# Minibinder mutations against the small subunit of N,N-dimethylformamidase

The target is the small subunit of N,N-dimethylformamidase from Burkholderiales.

Target sequence: MYEIQPEDAELLKHFRTTTTKNRPLKLNRLLNRLRMEPMAGKQVIVCTKPYSEYAIGRLGEGRGDPVELAPQRYAKLADAQWALLKIRWAIHSPYPWPSDLD

Starting binder sequence: NEPEEAPYGSAAELLAALRRLLDEFRGWRAAERTLFHQRTILMIFEEQAEGFSEMVDEYLRAGETSPEFREAVEVFREFLRGVEEFREEIRRQ

The predicted pose of the binder on its target:
């Protein structure tokens, strides 16, 4: 399993300006590592209004259990994805979120 | 040109990860009852599909040709087919 390095924080700035097809390979590897969570309790994006509102949710322990929604809402999927990336960085990385990205 | 470092180590480890992915997808797909939950599950596994596609591409660029890798690609294709079928089911609702 890839071990997150302190230098990896410099890759995060490219997330919002690239797509999967044109991202630096090291960023794609970091993103794949940050997605490695068990389904039970996984932090996920939930579409709360079709194509117009998103939230961060947490999956339950069982496959049919309700999704627990955080209160923040996002109009743009990209903003929800950015927020989720910050959450995953905090879960999987011992390094602080770079302050210049805020 | 030196090969890129593979994200899961051996092809056998990649295969194990993809088998788990497929089993999880099938289990979660079968359990979801509402359109809201189905859309959430689809978004999760679409993200996983994107990530594993990138990983498979890294093994290809590294020149991986083992039987374990060939099987991993077939398992991944089955997973992708399942995700597409699920997307279509949701869209028709």
């Amino acid at each position: 399993m890839y071990e997150i390095q302190p230098e990896d924080a410099e890759l995060l700035k490219h997330f919002r300006t690239t797509t999967t097809k044109n991202r630096p390979l090291k960023l794609n590897r970091l993103l794949n590592r940050l997605r490695m969570e068990p389904m039970a309790g996984k932090q996920v994006i939930v579409c709360t209004k079709p194509y117009s509102e998103y939230a961060i949710g947490r999956l339950g322990e069982g496959r049919g259990d309700p999704v627990e929604l955080a209160p923040q809402r996002y109009a743009k999927l990209a903003d929800a994805q950015w927020a989720l990336l910050k959450i995953r960085w905090a879960i999987h990385s011992p390094y602080p979120w770079p302050s210049d990205l805020d | 040109n030196e090969p890129e470092e593979a994200p899961y180590g051996s092809a056998a480890e990649l295969l194990a990860a993809l088998r788990r992915l497929l089993d999880e997808f099938r289990g979660w797909r079968a359990a979801e009852r509402t359109l809201f939950h189905q859309r959430t599950i689809l978004m999760i596994f679409e993200e996983q599909a994107e990530g594993f596609s990138e990983m498979v591409d890294e093994y290809l660029r590294a020149g991986e040709t083992s039987p374990e890798f060939r099987e991993a690609v077939e398992v991944f294709r089955e997973f992708l087919r399942g995700v597409e079928e699920f997307r279509e089911e949701i869209r028709r609702q």

All structures and binding outcomes here are computed predictions rather than measurements.

## Trial 1: Glu5Arg and Phe36Tyr

Problem: Classify the predicted effect of Glu5Arg with Phe36Tyr on the starting binder's affinity: enhancing, neutral, or detrimental?

Solution: Neutral. Binder loop position 5 trades its salt bridge with target Arg29 for a backbone hydrogen bond. In helix 2, tyrosine rests against target Val46 as phenylalanine does. The starting design remains the current lead.

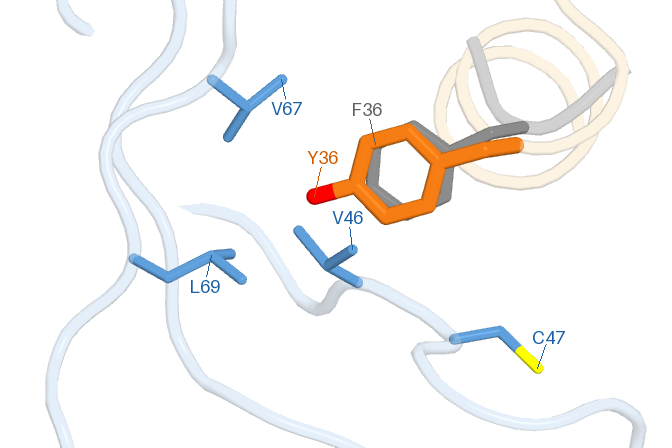
Binder Phe36Tyr near target Val46 and Leu69, with the old side chain gray, the new one orange and target residues blue. Throughout, dashed lines are the polar contacts of just the one model drawn; a bond that most other predictions lack is treated as absent in the text.

## Trial 2: Pro7Val

Problem: Would you expect Pro7Val to loosen the binder's hold on the target?

Solution: No, it is predicted to tighten it. Proline in this loop only grazes the target, whereas valine lies against target Arg29 and makes a backbone-to-backbone hydrogen bond with target Tyr2. The gain may come from freeing the backbone and supplying the amide hydrogen that proline lacks. This variant becomes the current lead.

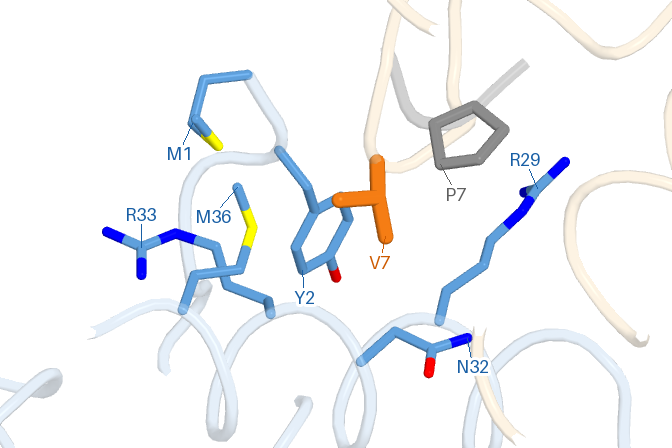
Binder Pro7Val near target Tyr2, Arg29 and Met36.

## Trial 3: Glu54Gln

Problem: Is predicted binding enhanced by the Glu54Gln variant?

Solution: No, it is essentially unaltered. This helix 2 position moves from touching target Thr20 to hydrogen bonding with target Asn28 and Asn32. Amides pair readily with one another, yet these bonds bring no clear benefit, and the mutation is not kept.

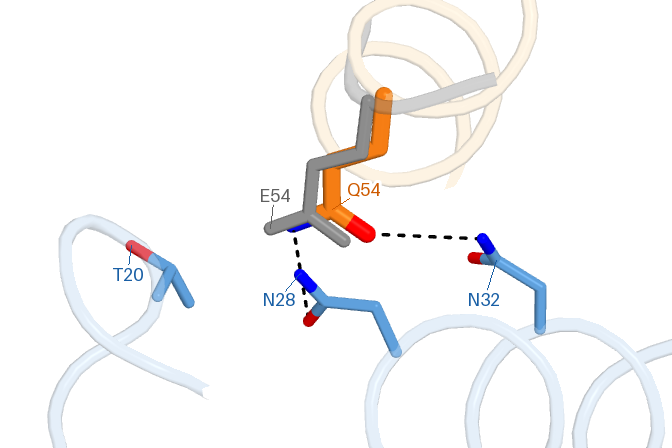
Binder Glu54Gln beside target Thr20, Asn28 and Asn32.

## Trial 4: Phe45Asp and Glu47Ala

Problem: How would binding shift if the binder took on Phe45Asp and Glu47Ala?

Solution: It is predicted to weaken greatly. In the current lead's helix 2, Phe45 covers target Met39, and Glu47 forms salt bridges with target Arg35 and Arg88. The variant cannot be placed reliably on the target. Losing the hydrophobic contact, the charge pairing or both could be responsible, and both mutations are dropped.

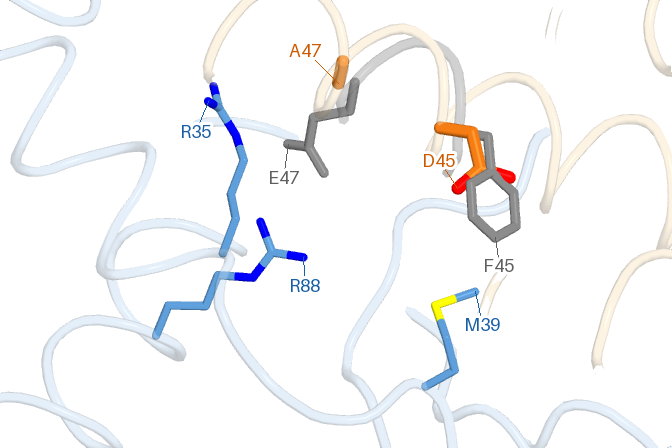
Binder Phe45Asp and Glu47Ala with target Arg35, Met39 and Arg88.

## Trial 5: Glu5Asp

Problem: Say what Glu5Asp does to the modelled interaction with the target.

Solution: Nothing notable; the interaction holds. The shorter acid loses the salt bridge to target Arg29 and only skims that residue and target Tyr2. As in trial 1, this loop's bridge appears dispensable. The current lead stands.

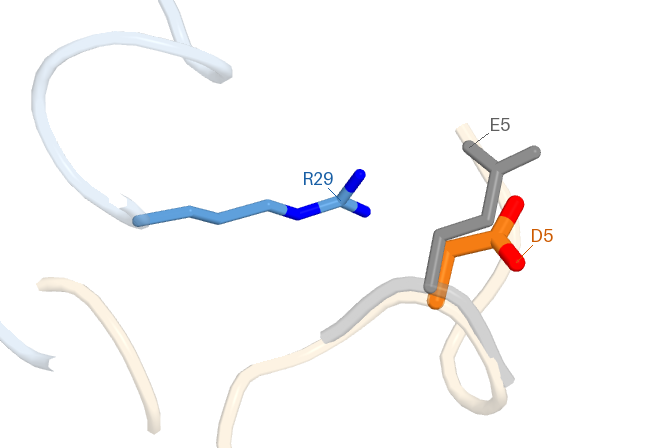
Binder Glu5Asp next to target Arg29.

## Trial 6: Glu54Thr

Problem: Does the Glu54Thr variant weaken or strengthen the predicted association with the target?

Solution: It strengthens it. Where glutamate touches target Thr20, threonine sits against target Asn28 and hydrogen bonds to target Asn32. Binder Val7 also gains contacts with target Asn32 and Arg33 while losing its bond to target Tyr2. Glutamine reaches the same asparagines without benefit, so threonine's compact shape or the loop's adjustment may be what matters. This becomes the current lead.

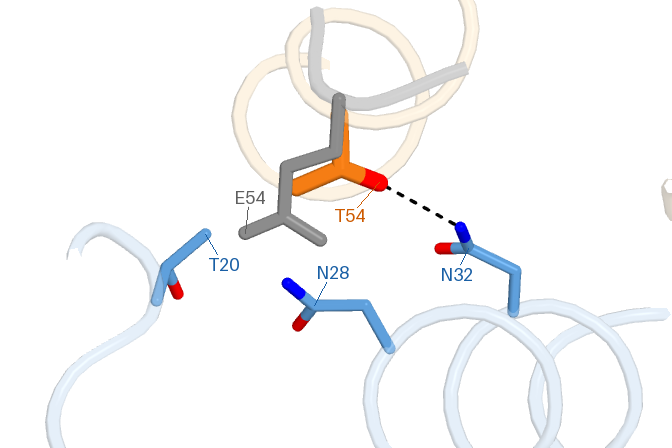
Binder Glu54Thr among target Thr20, Asn28 and Asn32.

## Trial 7: Glu5Gly and Glu32Ala

Problem: Classify the effect of Glu5Gly with Glu32Ala on computed affinity: enhancing, neutral, or detrimental?

Solution: Enhancing. The salt bridge from binder position 5 to target Arg29 gives way to backbone hydrogen bonds from Gly5 and Glu4, while binder residues 1 and 2 release that arginine. Binder loop position 32 has no lasting target contact in either form, though nearby Trp28 and His37 gain contacts with target Leu59 and Gly64, respectively. Neither mutation can be credited alone, and both enter the current lead.

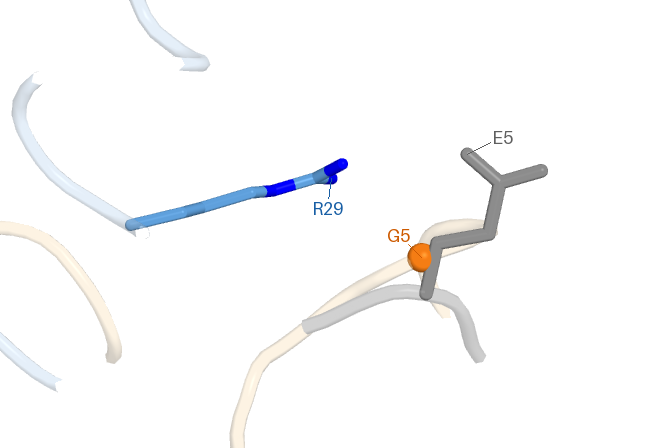
Binder Glu5Gly beside target Arg29.

## Trial 8: Asp23Ile and Ala31Asp

Problem: Would you expect Asp23Ile with Ala31Asp to loosen the binder's hold?

Solution: No, the predicted hold is about the same. In helix 1, position 23 loses a glancing contact with target Arg63, while position 31 stays against it. The new aspartate forms no salt bridge despite the neighboring positive charge. Neither mutation is kept.

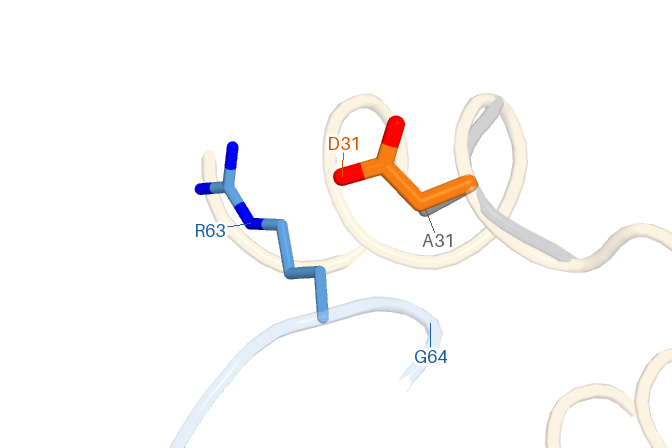
Binder Ala31Asp near target Arg63 and Gly64.

## Trial 9: Ile44Ser

Problem: Is modelled binding enhanced by the Ile44Ser variant?

Solution: No, it is essentially unaltered. Isoleucine in helix 2 meets target Met39, Val44 and Leu59, whereas serine merely brushes the first two. New contacts from binder Val7 to target Tyr2 and binder Trp28 to target Ala40 may offset the lost hydrophobic packing. The current lead is unchanged.

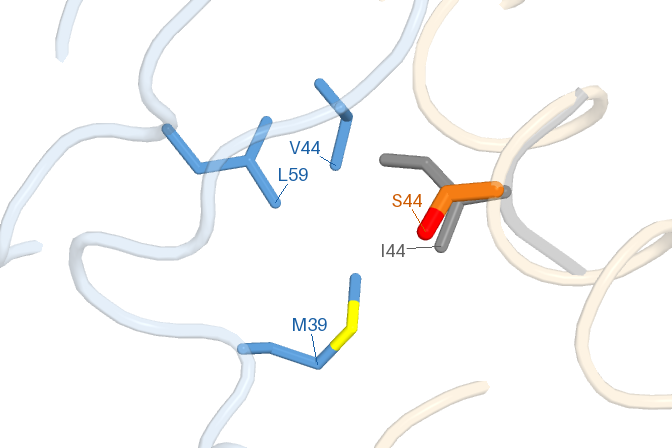
Binder Ile44Ser facing target Met39, Val44 and Leu59.

## Trial 10: Met55Tyr

Problem: How would binding shift if the binder took on Met55Tyr?

Solution: It is expected to weaken sharply. Either side chain at this helix 2 position touches target Asn32, but with tyrosine, binder Tyr8 loses contact with target Met36. The rigid ring may crowd a space that flexible methionine fits, disturbing the neighboring loop. Met55 stays.

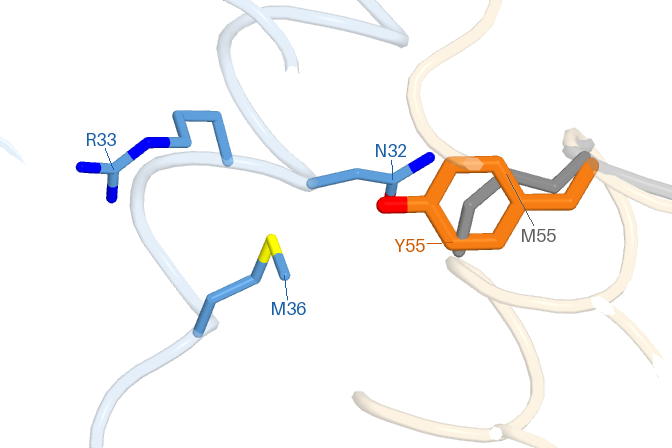
Binder Met55Tyr near target Asn32, Arg33 and Met36.

## Trial 11: Ala31Trp and Glu47Gln

Problem: Say what Ala31Trp with Glu47Gln does to the predicted interaction.

Solution: The pair loosens it. Binder Trp31 keeps the contact with target Arg63 and reaches target Gly64, which binder His37 no longer touches. Binder Gln47 hydrogen bonds to target Arg35 but cannot form glutamate's salt bridges with target Arg35 and Arg88. The lost charge is a plausible cause, although tryptophan may contribute. Neither is retained.

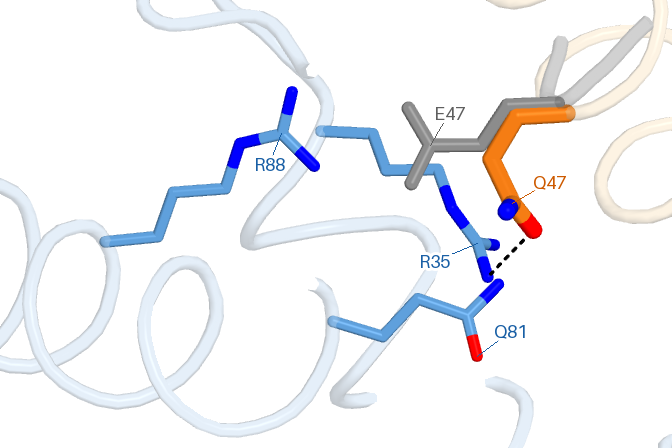
Binder Glu47Gln with target Arg35, Gln81 and Arg88.

## Trial 12: Glu47Gln and Gly51Asn

Problem: Does Glu47Gln with Gly51Asn weaken or strengthen the computed association?

Solution: It weakens it. Binder position 47 again loses its salt bridges. One helical turn along, Asn51 keeps glycine's backbone hydrogen bond to target Asn32, leans on that residue and bonds to target Arg35. Two setbacks sharing Glu47Gln point toward the charge, though neither isolates it. The current lead stands.

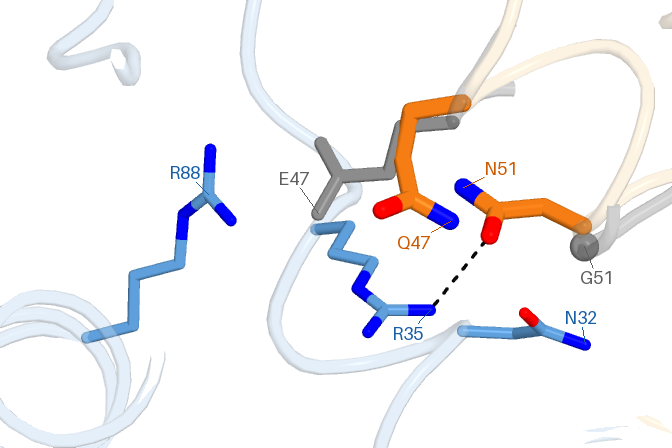
Binder Glu47Gln and Gly51Asn near target Asn32, Arg35 and Arg88.

## Trial 13: Gly51Pro

Problem: Classify the effect of Gly51Pro on predicted affinity: enhancing, neutral, or detrimental?

Solution: Strongly detrimental. Proline presses against target Asn32 and Arg35, but binder positions 51 and 54 both lose their hydrogen bonds to that asparagine, and binder Gly5 loses its bond to target Arg29. Proline fits poorly within helices and probably distorts helix 2 where it approaches the target. Gly51 stays.

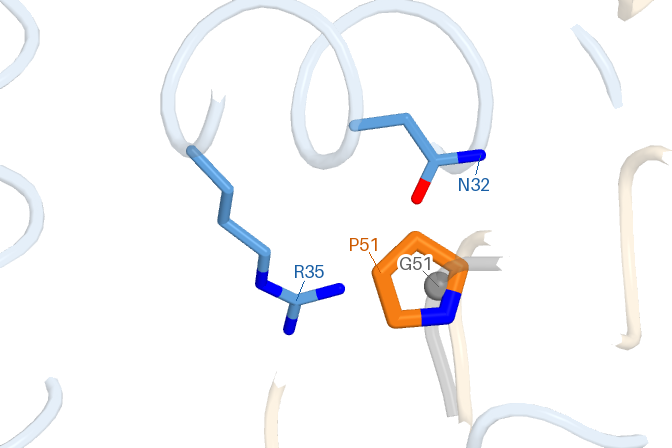
Binder Gly51Pro beside target Asn32 and Arg35.

## Trial 14: Ile44Ala and Gln48Glu

Problem: Would you expect Ile44Ala with Gln48Glu to loosen the binder's hold?

Solution: No, the modelled hold tightens. In helix 2, Gln48 scarcely reaches target Arg35 and Lys42, whereas Glu48 forms salt bridges with both, and binder Glu47 gives up its bridge to that arginine. Binder position 44 leaves target Met39 and Leu59 but retains Val44, while binder Thr40 and Ile41 gain contacts with target Val67 and Leu59, respectively. Charge pairing and closer seating of the helix may both help, but their shares are unknown. Both mutations join the current lead.

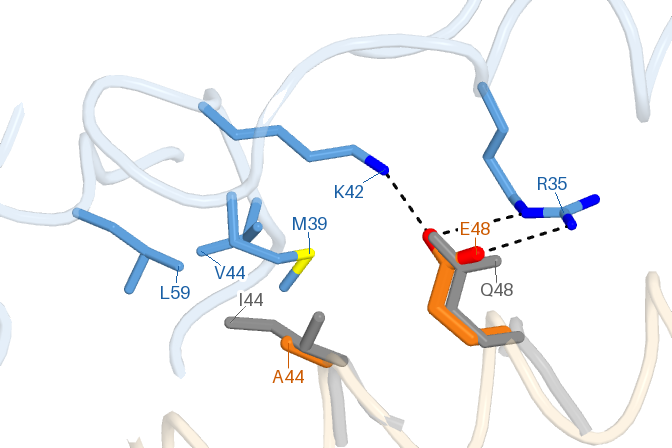
Binder Ile44Ala and Gln48Glu with target Arg35, Met39, Lys42, Val44 and Leu59.

## Trial 15: Glu58Asp

Problem: Is predicted binding enhanced by the Glu58Asp variant?

Solution: No, it hardly changes. Glu58 in helix 2 lies against target Leu25 and forms a salt bridge with target Arg29, while the shorter aspartate only grazes the leucine. Binder Val7 regains its backbone bond to target Tyr2, which may compensate. Glu58 is kept.

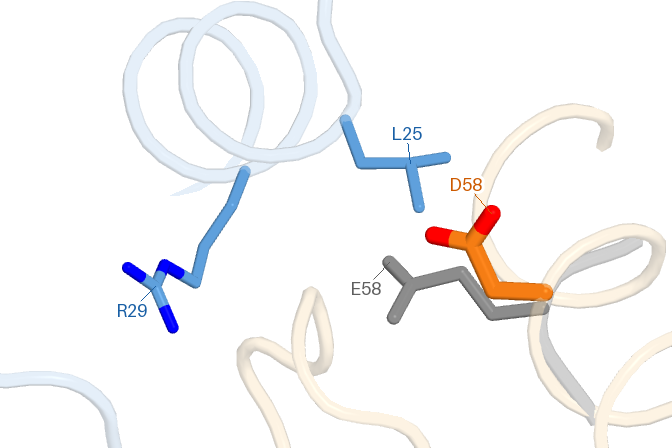
Binder Glu58Asp near target Leu25 and Arg29.

## Trial 16: Glu4Val

Problem: How would binding shift if the binder took on Glu4Val?

Solution: It is not expected to shift. This loop position bonds to target Arg29 through its backbone in both forms, which may explain why the side chain matters little, even though binder Gly5 loses its own bond. The mutation is not adopted.

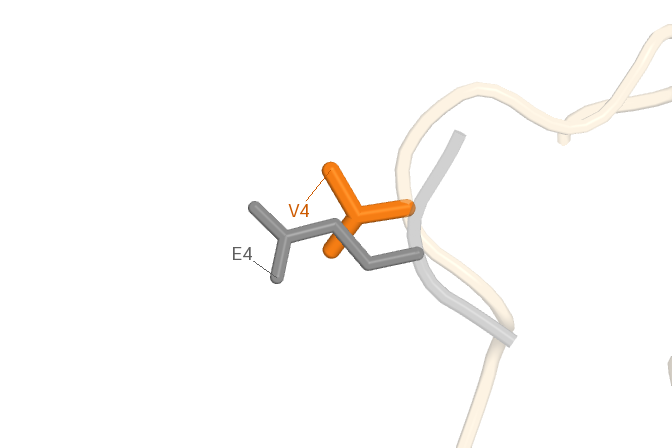
Binder Glu4Val, with no target residue close enough to be drawn.

## Trial 17: Arg39Tyr and Ala44Leu

Problem: Say what Arg39Tyr with Ala44Leu does to the computed interaction.

Solution: Nothing notable; it holds. In helix 2, Tyr39 reaches target Cys47 where arginine has no stable contact, and Leu44 touches target Met39 and Lys42 as well as Val44. However, binder Trp28, Thr40 and Ile41 lose their respective contacts with target Ala40, Val67 and Leu59. The changes may cancel, and neither mutation is kept.

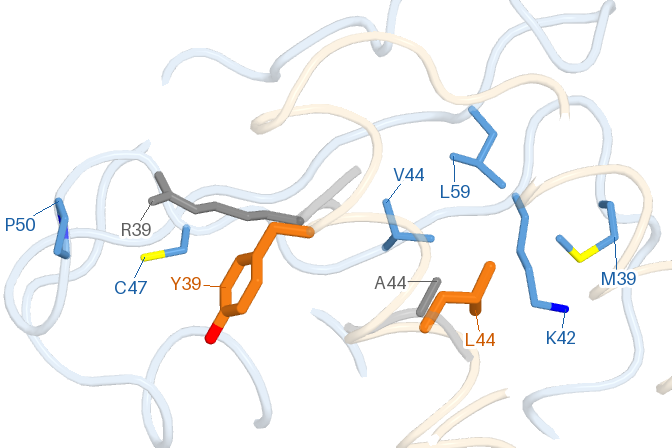
Binder Arg39Tyr and Ala44Leu near target Met39, Lys42, Val44 and Cys47.

## Trial 18: Met43Ile

Problem: Does the Met43Ile variant weaken or strengthen the predicted association?

Solution: It does neither. Both hydrophobic side chains reach from helix 2 to Ile45 on a target strand, so either seems adequate. The current lead keeps methionine.

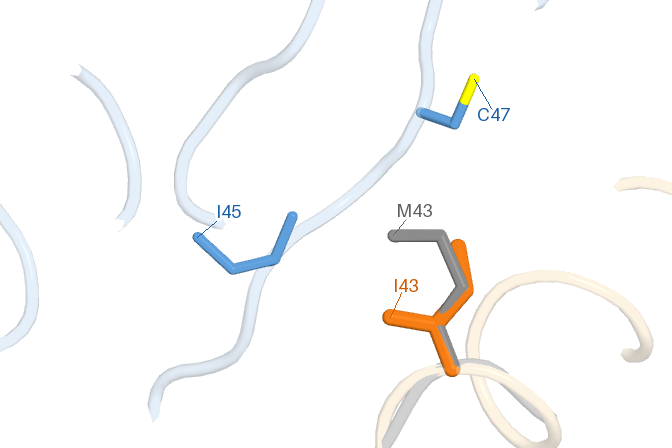
Binder Met43Ile beside target Ile45 and Cys47.

## The final design

The best design overall is that of trial 14, carrying Glu5Gly, Pro7Val, Glu32Ala, Ile44Ala, Gln48Glu and Glu54Thr. Its interface is confidently modelled, and its predicted binding is far better than the starting design's.

Final sequence: NEPEGAVYGSAAELLAALRRLLDEFRGWRAAARTLFHQRTILMAFEEEAEGFSTMVDEYLRAGETSPEFREAVEVFREFLRGVEEFREEIRRQ

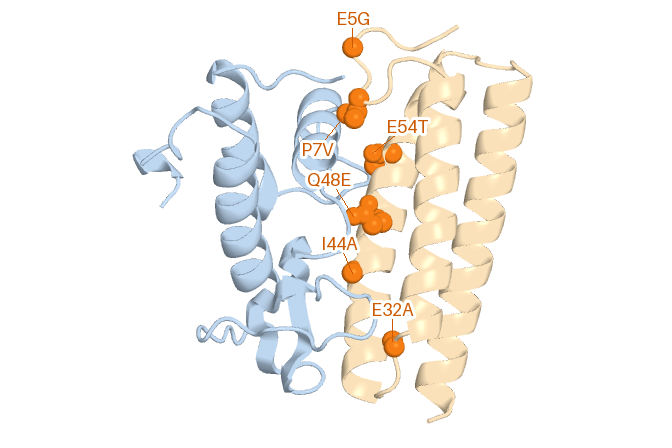
The whole final complex, with the target pale blue, the binder pale orange and side chains that differ from the start as orange spheres.

## What this target wants from a binder

The predictions favor acids at binder positions 47 and 48, facing target Arg35, Lys42 and Arg88. Further along helix 2, they favor Gly51, a compact hydrogen-bonding Thr54 and flexible Met55, all gathered around target Asn32.

The favored design covers target Met39 with aromatic Trp28 and Phe45 and meets the target's strands with hydrophobic Phe36, Ile41 and Met43. Binder position 44 appears to tolerate several sizes. In the binder's opening loop, the predictions favor valine over proline at position 7, and backbone hydrogen bonds to target Arg29 seem sufficient without a salt bridge from position 5.

The predictions argue against proline at binder position 51 and tyrosine at 55. They also disfavor every variant that removes the charge at 47, most severely the one that also puts aspartate at 45, although those mutations are tested only in pairs.